An arginine on a strand of the target, a DUF2199 domain-containing protein, met the starting nanobody with a salt bridge, a hydrogen bond and aromatic packing all at once.

Target sequence: MRRCHCCGDELDDKNLRWEYEFPDELVDDQDEITYRSRSVILSASGSFLRCIAPIRLDNGSIARFSIWVAILDDVKRVMAAGRAGGDAWASLKFTGVLANRLRPWPAIYRPVVSVAVSEPDLVPLLVGSRDPHMLDVLTHVWPHADVVRQREQHG

Starting nanobody: EVQLLESGGGEVQPGGSLRLSCAASGFTISSSVMSWYRQAPGKQREWVSVIYIGGITHYAESVKGRFTISRDNAKNTLYLQMSSLRAEDTAVYYCVRELYPPDSEWTAFRFYWGQGTLVTVKP

The two are predicted to dock like this:
């Protein structure tokens, strides 16, 4: 069993995930929320979908950040695909804005991201970004110790 | 049932080329996140490349510009075209289907791995 050098915890799938409860802009403005589920937040300031940012680590594992993406274009189409499910969901692609600042990369703020659903009935993934720093996050292999250390700070 | 069968490995001189193939069954590769990993003896396995739904591709820095991931939807087959091969590319190469379960099932990865194909770049 692999263990984290910095904390001694077992490196398993649940120790390699981070979950953000709200878009950063709504943490102190929850009264703006008009609808909330596990996967969707609708508010006066925007429509948000929960996605996964998969981050590749130097030990061969994937860190999974469960984060919110503000839907930038075609909100009605994205929501319709979610209600329909099946093939409509599985073929969903859209552009959005990452609405959570990832603790290991605190300087990246509201990058534009490309989102695609990975398979039917599975969560949307961040697959690219117009922001070169966010693209680096999604495409480089990161030291697992640095990423895991930030989990302790995040909470 | 999901099966991934790699082929195309072998011995090659430095600077040479190989194309790895991965025949998939039990699912449609064009609707899945597919990747290649490799593992050299005594080392941890290493991500090489990924192709996402819609054709977006990314590569590890060590192989960027030398390797190309692609797929043939009619044959349900994933490829890795390797060129400018170096001794450090010697490894067993694995075809991988990457699944990211819904949040309620975050307790386990559901990655499906092939059995691997050996690539040896001669010194």
């Amino acid at each position: 069993m692999r263990r984290c050098h910095c904390c001694g915890d077992e490196l398993d799938d649940k120790n390699l995930r981070w979950e953000y409860e709200f878009p950063d802009e709504l943490v102190d403005d929850q009264d703006e929320i008009t609808y909330r589920s596990r996967s969707v937040i609708l508010s006066a300031s925007g429509s948000f979908l929960r996605c996964i940012a998969p981050i590749r680590l130097d030990n061969g594992s994937i860190a999974r950040f469960s984060i919110w993406v503000a839907i930038l274009d075609d909100v009605k189409r994205v929501m319709a695909a979610g209600r329909a499910g099946g093939d409509a969901w599985a073929s969903l692609k859209f552009t959005g804005v990452l609405a959570n600042r990832l603790r290991p990369w605190p300087a990246i703020y509201r990058p534009v991201v490309s989102v695609a659903v990975s398979e039917p009935d599975l969560v949307p993934l961040l697959v690219g970004s117009r922001d070169p720093h966010m693209l680096d996050v999604l495409t480089h292999v990161w030291p697992h110790a640095d990423v895991v250390r930030q989990r302790e700070q995040h909470g | 049932e999901v099966q991934l069968l790699e082929s195309g490995g072998g011995e090659v001189q430095p600077g040479g080329s190989l194309r790895l193939s991965c025949a998939a069954s039990g699912f449609t590769i064009s609707s899945s996140v597919m990747s290649w990993y490799r593992q050299a003896p005594g080392k941890q396995r290493e991500w090489v490349s990924v192709i996402y739904i819609g054709g977006i591709t990314h590569y590890a820095e060590s192989v960027k510009g030398r390797f190309t991931i692609s797929r043939d939807n009619a044959k349900n087959t994933l490829y890795l075209q390797m060129s400018s091969l170096r001794a450090e590319d010697t490894a067993v190469y694995y075809c991988v289907r990457e699944l990211y379960p819904p949040d309620s099932e975050w307790t386990a990865f559901r990655f499906y791995w092939g059995q691997g194909t050996l690539v040896t770049v001669k010194p």

That arginine was target R56, held by binder E98 in CDR3 and by framework residues Y37 and W47. Elsewhere, CDR1 lay against target S118 and E119, CDR2 covered target V127, and CDR3 spread across target I62 and R64. Numbering runs sequentially along each chain, without an antibody scheme. All structures and binding effects here came from computation, not experiment.

The first design, P101Y+F109I, was predicted to bind far better than the start. In CDR3, Y101 rested on target L122, which the proline had only grazed. I109 kept the phenylalanine's contacts with target I62 and R64 but left D13, suggesting that an aliphatic side chain sufficed there. Binder D103 lost its hydrogen bond to target S66. Both mutations were carried forward, with their separate contributions unknown.

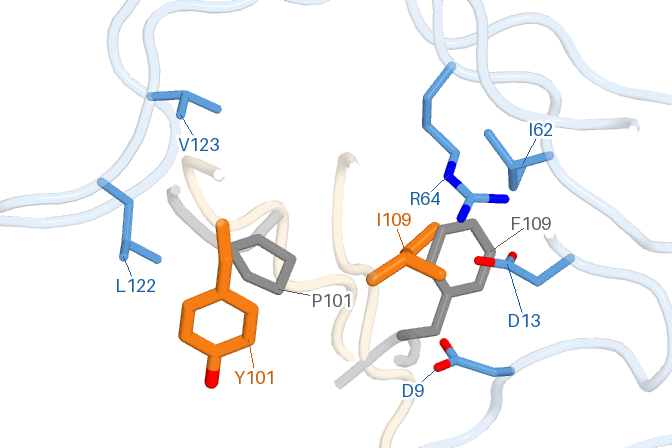
P101Y+F109I near target I62, R64 and L122, with old side chains in gray, new ones in orange and target residues in blue. Throughout, dashed lines are the polar contacts of just the one model drawn; the discussion ignores those that don't recur across predictions.

Adding L99Y+I109R was expected to enhance affinity over the best design so far. Y99 extended the leucine's packing on target E119 to L122. R109 formed a salt bridge with target D9, although it brought positive charge close to target R64. Binder E105 also gained a salt bridge to target R17, while binder Y101 came off L122. The new contacts may have outweighed the repulsion, and both mutations were kept.

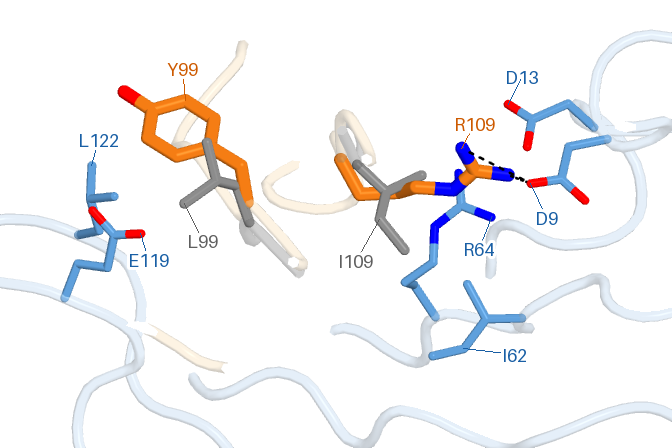
L99Y+I109R with target D9, I62, R64, E119 and L122.

With P102A+R109L, predicted affinity was higher again. A102 only brushed target V123, where the proline had packed. L109 gave up the salt bridge to target D9 but stayed on I62 and R64, and relief of the repulsion with R64 may explain the gain. This became the best design so far, the base and comparison for what followed.

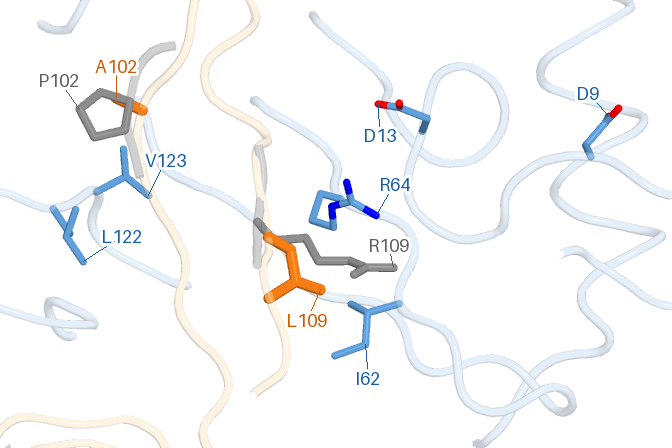
P102A+R109L with target D9, I62, R64 and V123.

H58T+E105I gave a far poorer predicted binder. In CDR2, H58 had hydrogen-bonded to the backbone of target V127 and leaned on T139, whereas threonine bonded to the T139 backbone instead. In CDR3, I105 could not replace the salt bridge to target R17. Either loss could have mattered, and neither mutation was kept.

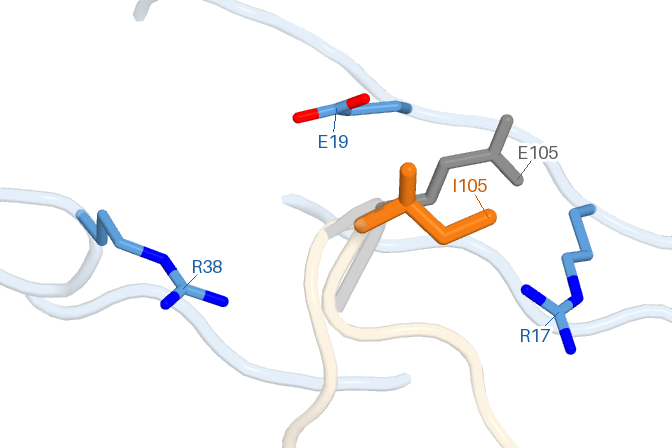
E105I with target R17, E19 and R38.

The design with I56L+A102R was predicted to bind worse and was dropped. Leucine in CDR2 covered target V127 as isoleucine had, and R102 skimmed target S39, D121 and V123 without forming a salt bridge. Packing shifted elsewhere, with binder V33 leaving target S118 and binder Y52 leaving target L125, which may account for the decline.

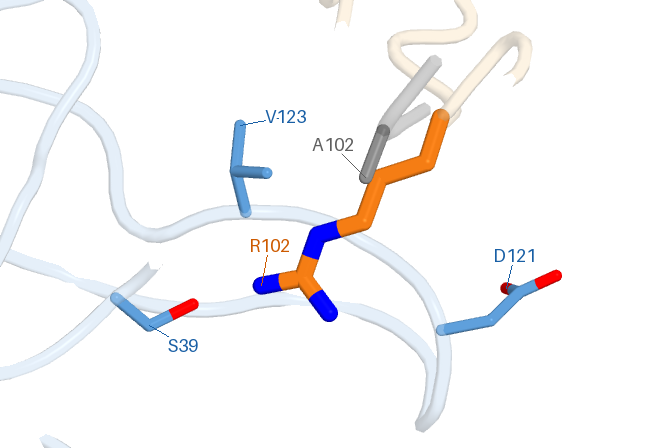
A102R with target S39, D121 and V123.

S31T+I56L was expected to reduce affinity and was set aside. In CDR1, S31 had sat against target P120, while threonine made only glancing contact with that loop. Binder L56 again stayed on target V127. Looser CDR1 packing is a possible cause, though the change in branching at position 56 may also have carried a cost.

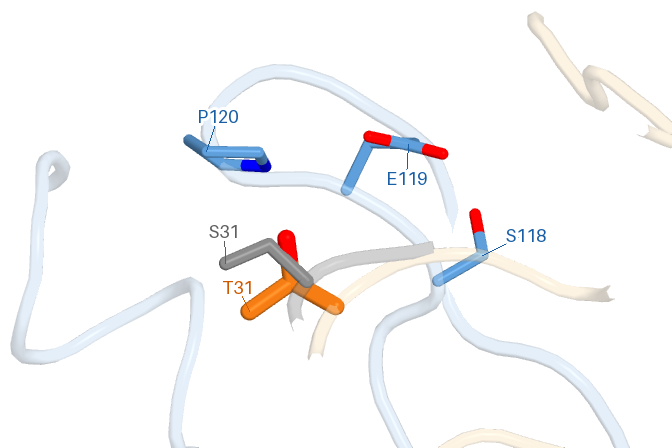
S31T with target S118, E119 and P120.

For I56L+E105I, predicted affinity was lower, and the pair was discarded. Binder L56 still met target V127, and binder I105 touched target R17 but could not pair with its charge. The decline was smaller than with H58T+E105I, which suggested that replacing H58 cost more than replacing I56.

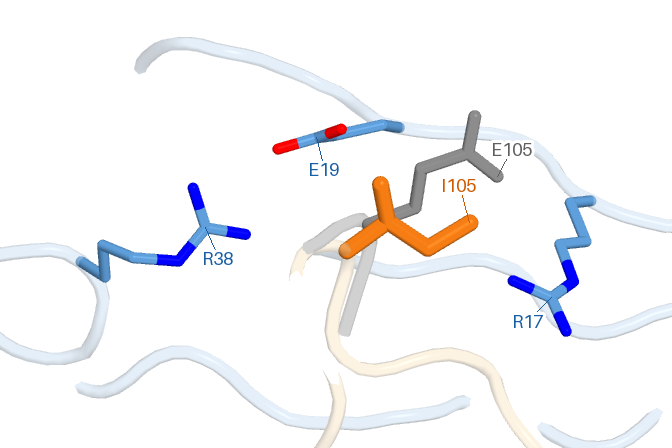
E105I beside target R17, E19 and R38.

H58T+W106F was predicted to be strongly deleterious and was rejected. Threonine again lost the bond to the target V127 backbone. In CDR3, the broad ring of W106 had lain against target R38, S39, R50 and V123, but the smaller phenylalanine scarcely reached R38 and S66. The nanobody shifted on the target, and binder Y37 lost its hydrogen bond to target R56.

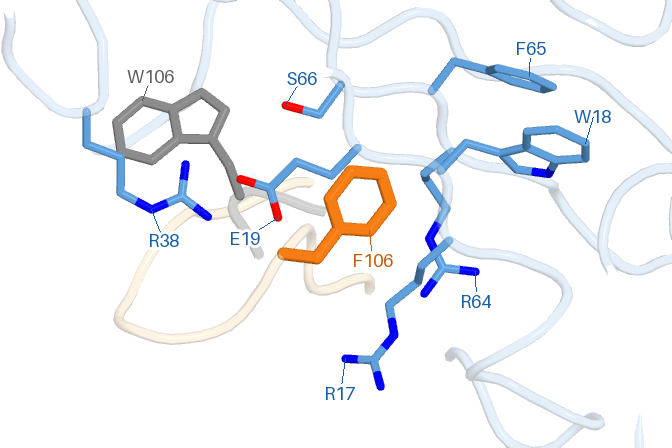
W106F with target R17, R38, R64 and S66.

V33Y+G54I was predicted to bind far worse and was not kept. Y33 in CDR1 traded target S118 for L125, V127 and a hydrogen bond to the L126 backbone, while I54 in CDR2 reached target K93 and V127. However, binder Y52 lost its hold on target R56 and L125. The added bulk seemed to displace a neighbor that was already well placed.

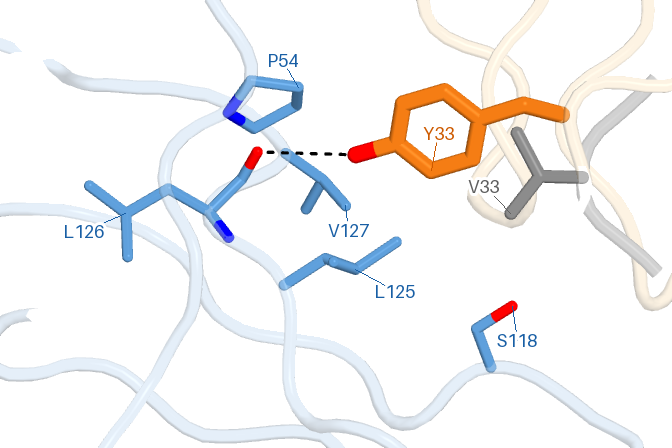
V33Y with target S118, L125, L126 and V127.

With Y100I+F111L, predicted affinity was far lower, so both aromatics stayed. In CDR3, Y100 had spanned target P54, R64, S118 and L125, and F111 had covered target I62. The variant could not be placed reliably, leaving its contacts unknown. Smaller aliphatic side chains plausibly failed to cover the same surface.

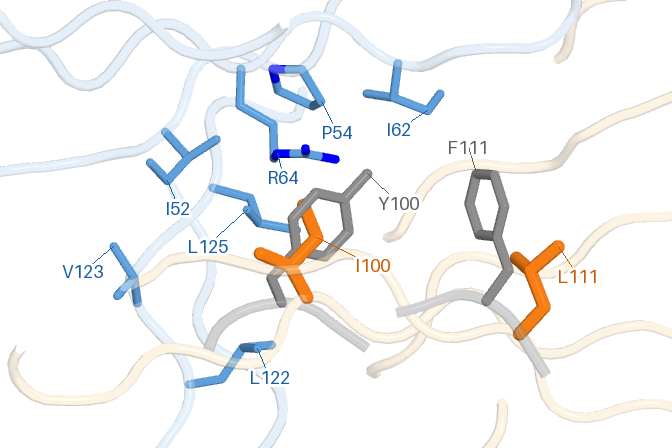
Y100I+F111L with target P54, I62, R64 and L125.

H58N+E105I made a much poorer predicted binder and was dropped. Binder N58 stayed against target T139 but, although polar, did not reproduce the histidine's bond to the V127 backbone. Binder I105 gained a backbone hydrogen bond to target S66 while losing the R17 salt bridge. Hydrogen-bonding ability at position 58 was apparently of little use without suitable geometry.

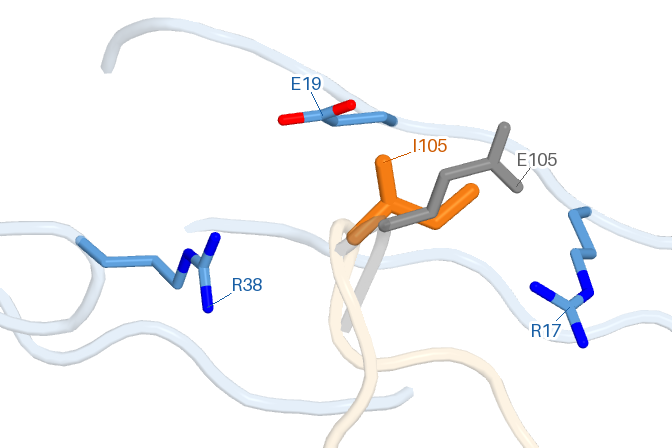
E105I near target R17, E19 and R38.

E98D+L109S was expected to reduce affinity sharply and was discarded. No dependable model of the complex emerged. Aspartate kept the charge with which binder E98 had paired with target R56, but it is a carbon shorter and may not have reached. Serine offered little to replace the leucine's packing on target I62 and R64.

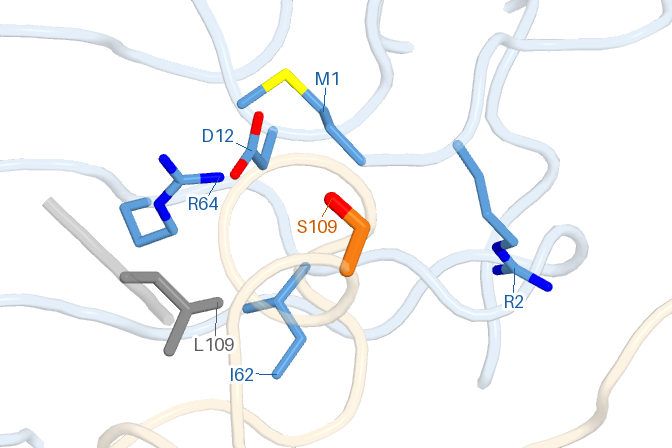
L109S, laid onto the earlier design's pose, with target D12, I62 and R64.

The S32E+V50A design was predicted to bind much worse and went no further. Binder S32 had hydrogen-bonded to target E119, so glutamate put a like charge where a partner had been. In CDR2, alanine largely withdrew the valine's contact with target R56. Repulsion and lost packing could both have contributed.

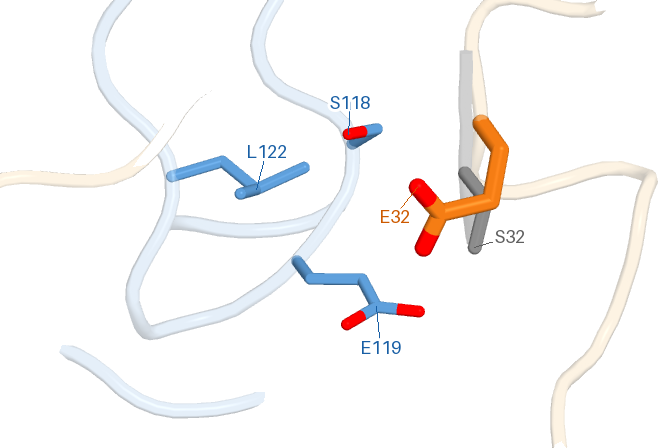
S32E with target S118, E119 and L122.

Predicted affinity was far lower for S31V+T107D, which was rejected. Binder V31 exchanged packing on target P120 for a backbone hydrogen bond with E119. In CDR3, D107 gained a salt bridge to target R17 but lost the threonine's packing on R64 and S66. The new charge pair did not rescue the design, perhaps because stripping water from a carboxylate is costly.

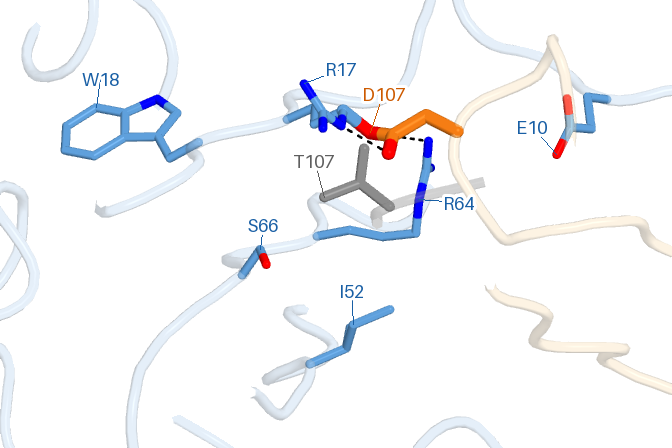
T107D with target R17, R64 and S66.

E98L+A108W was predicted to be highly deleterious and was set aside. Leucine removed the charge that had paired with target R56, and tryptophan added bulk where binder A108 had only grazed target R17. The binding arrangement was uncertain, as it had been when the design included E98D, hinting that the glutamate helped anchor the complex.

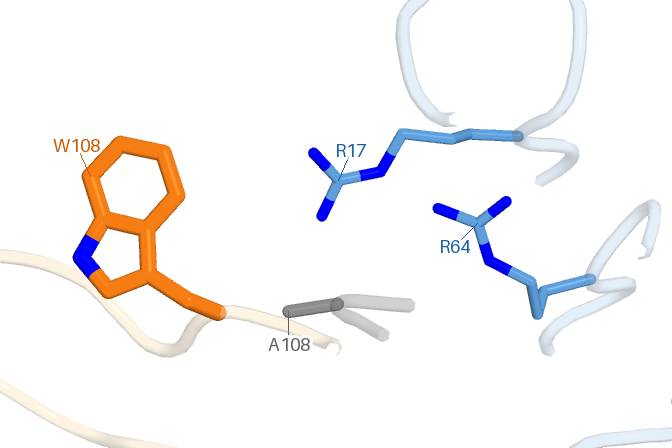
A108W, laid onto the earlier design's pose, with target R17 and R64.

R97Y+Y99L yielded a poorer predicted binder and was not adopted. In CDR3, Y97 lost the arginine's salt bridge to target E119, and L99 touched target P120 in place of E119 and L122. Binder S31 picked up hydrogen bonds to E119 as binder S32 lost its own, which may have partly compensated.

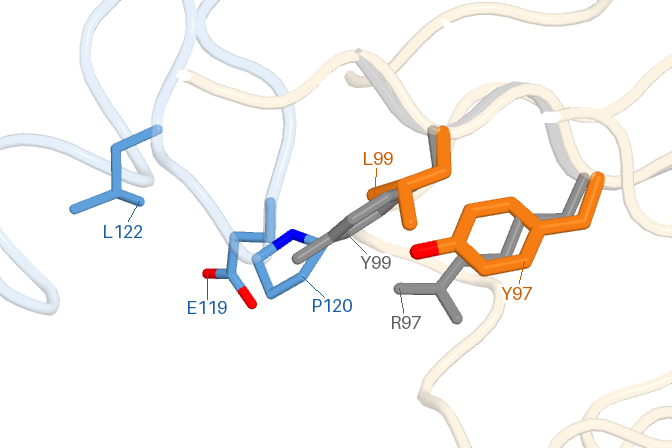
R97Y+Y99L with target E119, P120 and L122.

H58L+L109Q was expected to reduce affinity greatly and was dropped. Binder L58 still met target T139, but its side chain could not bond to the V127 backbone. The polar Q109 kept target R64 and lost I62, consistent with that isoleucine preferring a hydrophobic partner.

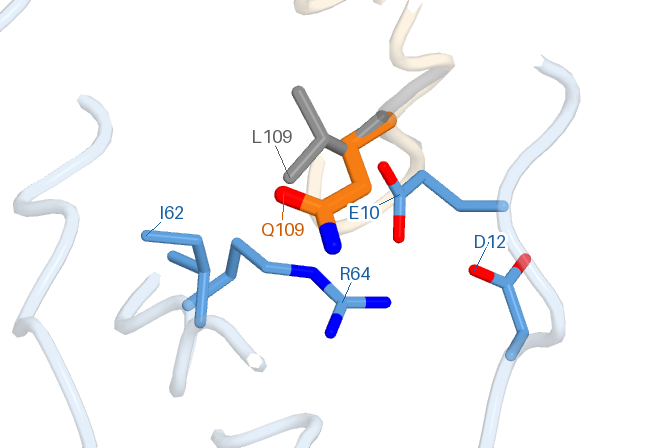
L109Q with target E10, D12, I62 and R64.

Y52I+S104F was predicted to bind far worse and was discarded. Binder I52 retained target V127 but lost the tyrosine's hydrogen bond to R56 and its contact with L125. In CDR3, F104 kept the serine's backbone hydrogen bond to target R38. The contacts pointed toward Y52I as the cause, though it was never tested alone.

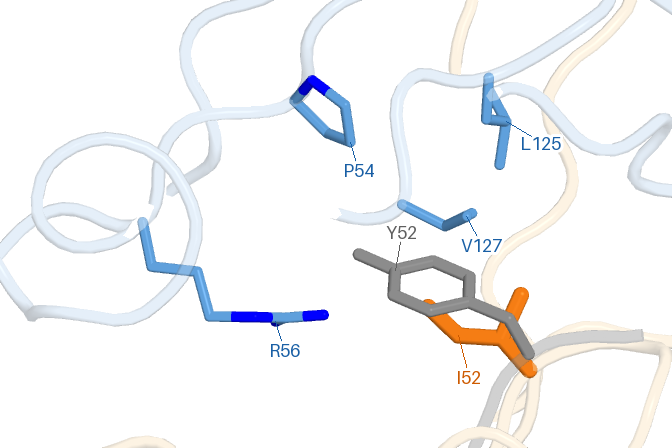
Y52I with target P54, R56, L125 and V127.

The best design overall was the third, a far better predicted binder than the start, with a confidently modelled interface. Its net mutations were L99Y+P101Y+P102A+F109L, all in CDR3.

Final nanobody: EVQLLESGGGEVQPGGSLRLSCAASGFTISSSVMSWYRQAPGKQREWVSVIYIGGITHYAESVKGRFTISRDNAKNTLYLQMSSLRAEDTAVYYCVREYYYADSEWTALRFYWGQGTLVTVKP

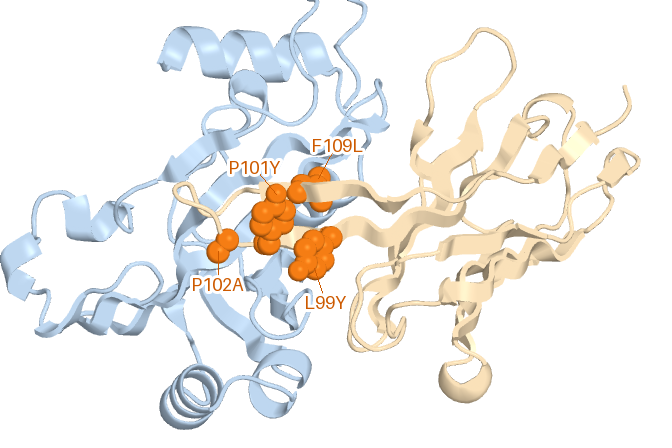
The final complex, with the target in pale blue, the binder in pale orange and the side chains of L99Y+P101Y+P102A+F109L as orange spheres.

Because mutations came in pairs, preferences at single positions remain inferences. The predictions favored surrounding target R56 with a glutamate at binder position 98, tyrosines at 37 and 52, and packing from W47 and V50. They favored histidine at binder position 58 for the target V127 backbone, since every design replacing it was predicted to bind far worse. Target E119 was best matched by binder S32, R97 and Y99, and target R17 by binder E105 and a neutral T107. In CDR3, the predictions also favored large aromatics at 100 and 106, and leucine at 109 against target I62 and R64. They disfavored an acid beside target E119, extra bulk at binder positions 33 and 54, smaller replacements for the interface aromatics, and trading the salt bridges to target R17, R56 or E119 for uncharged side chains.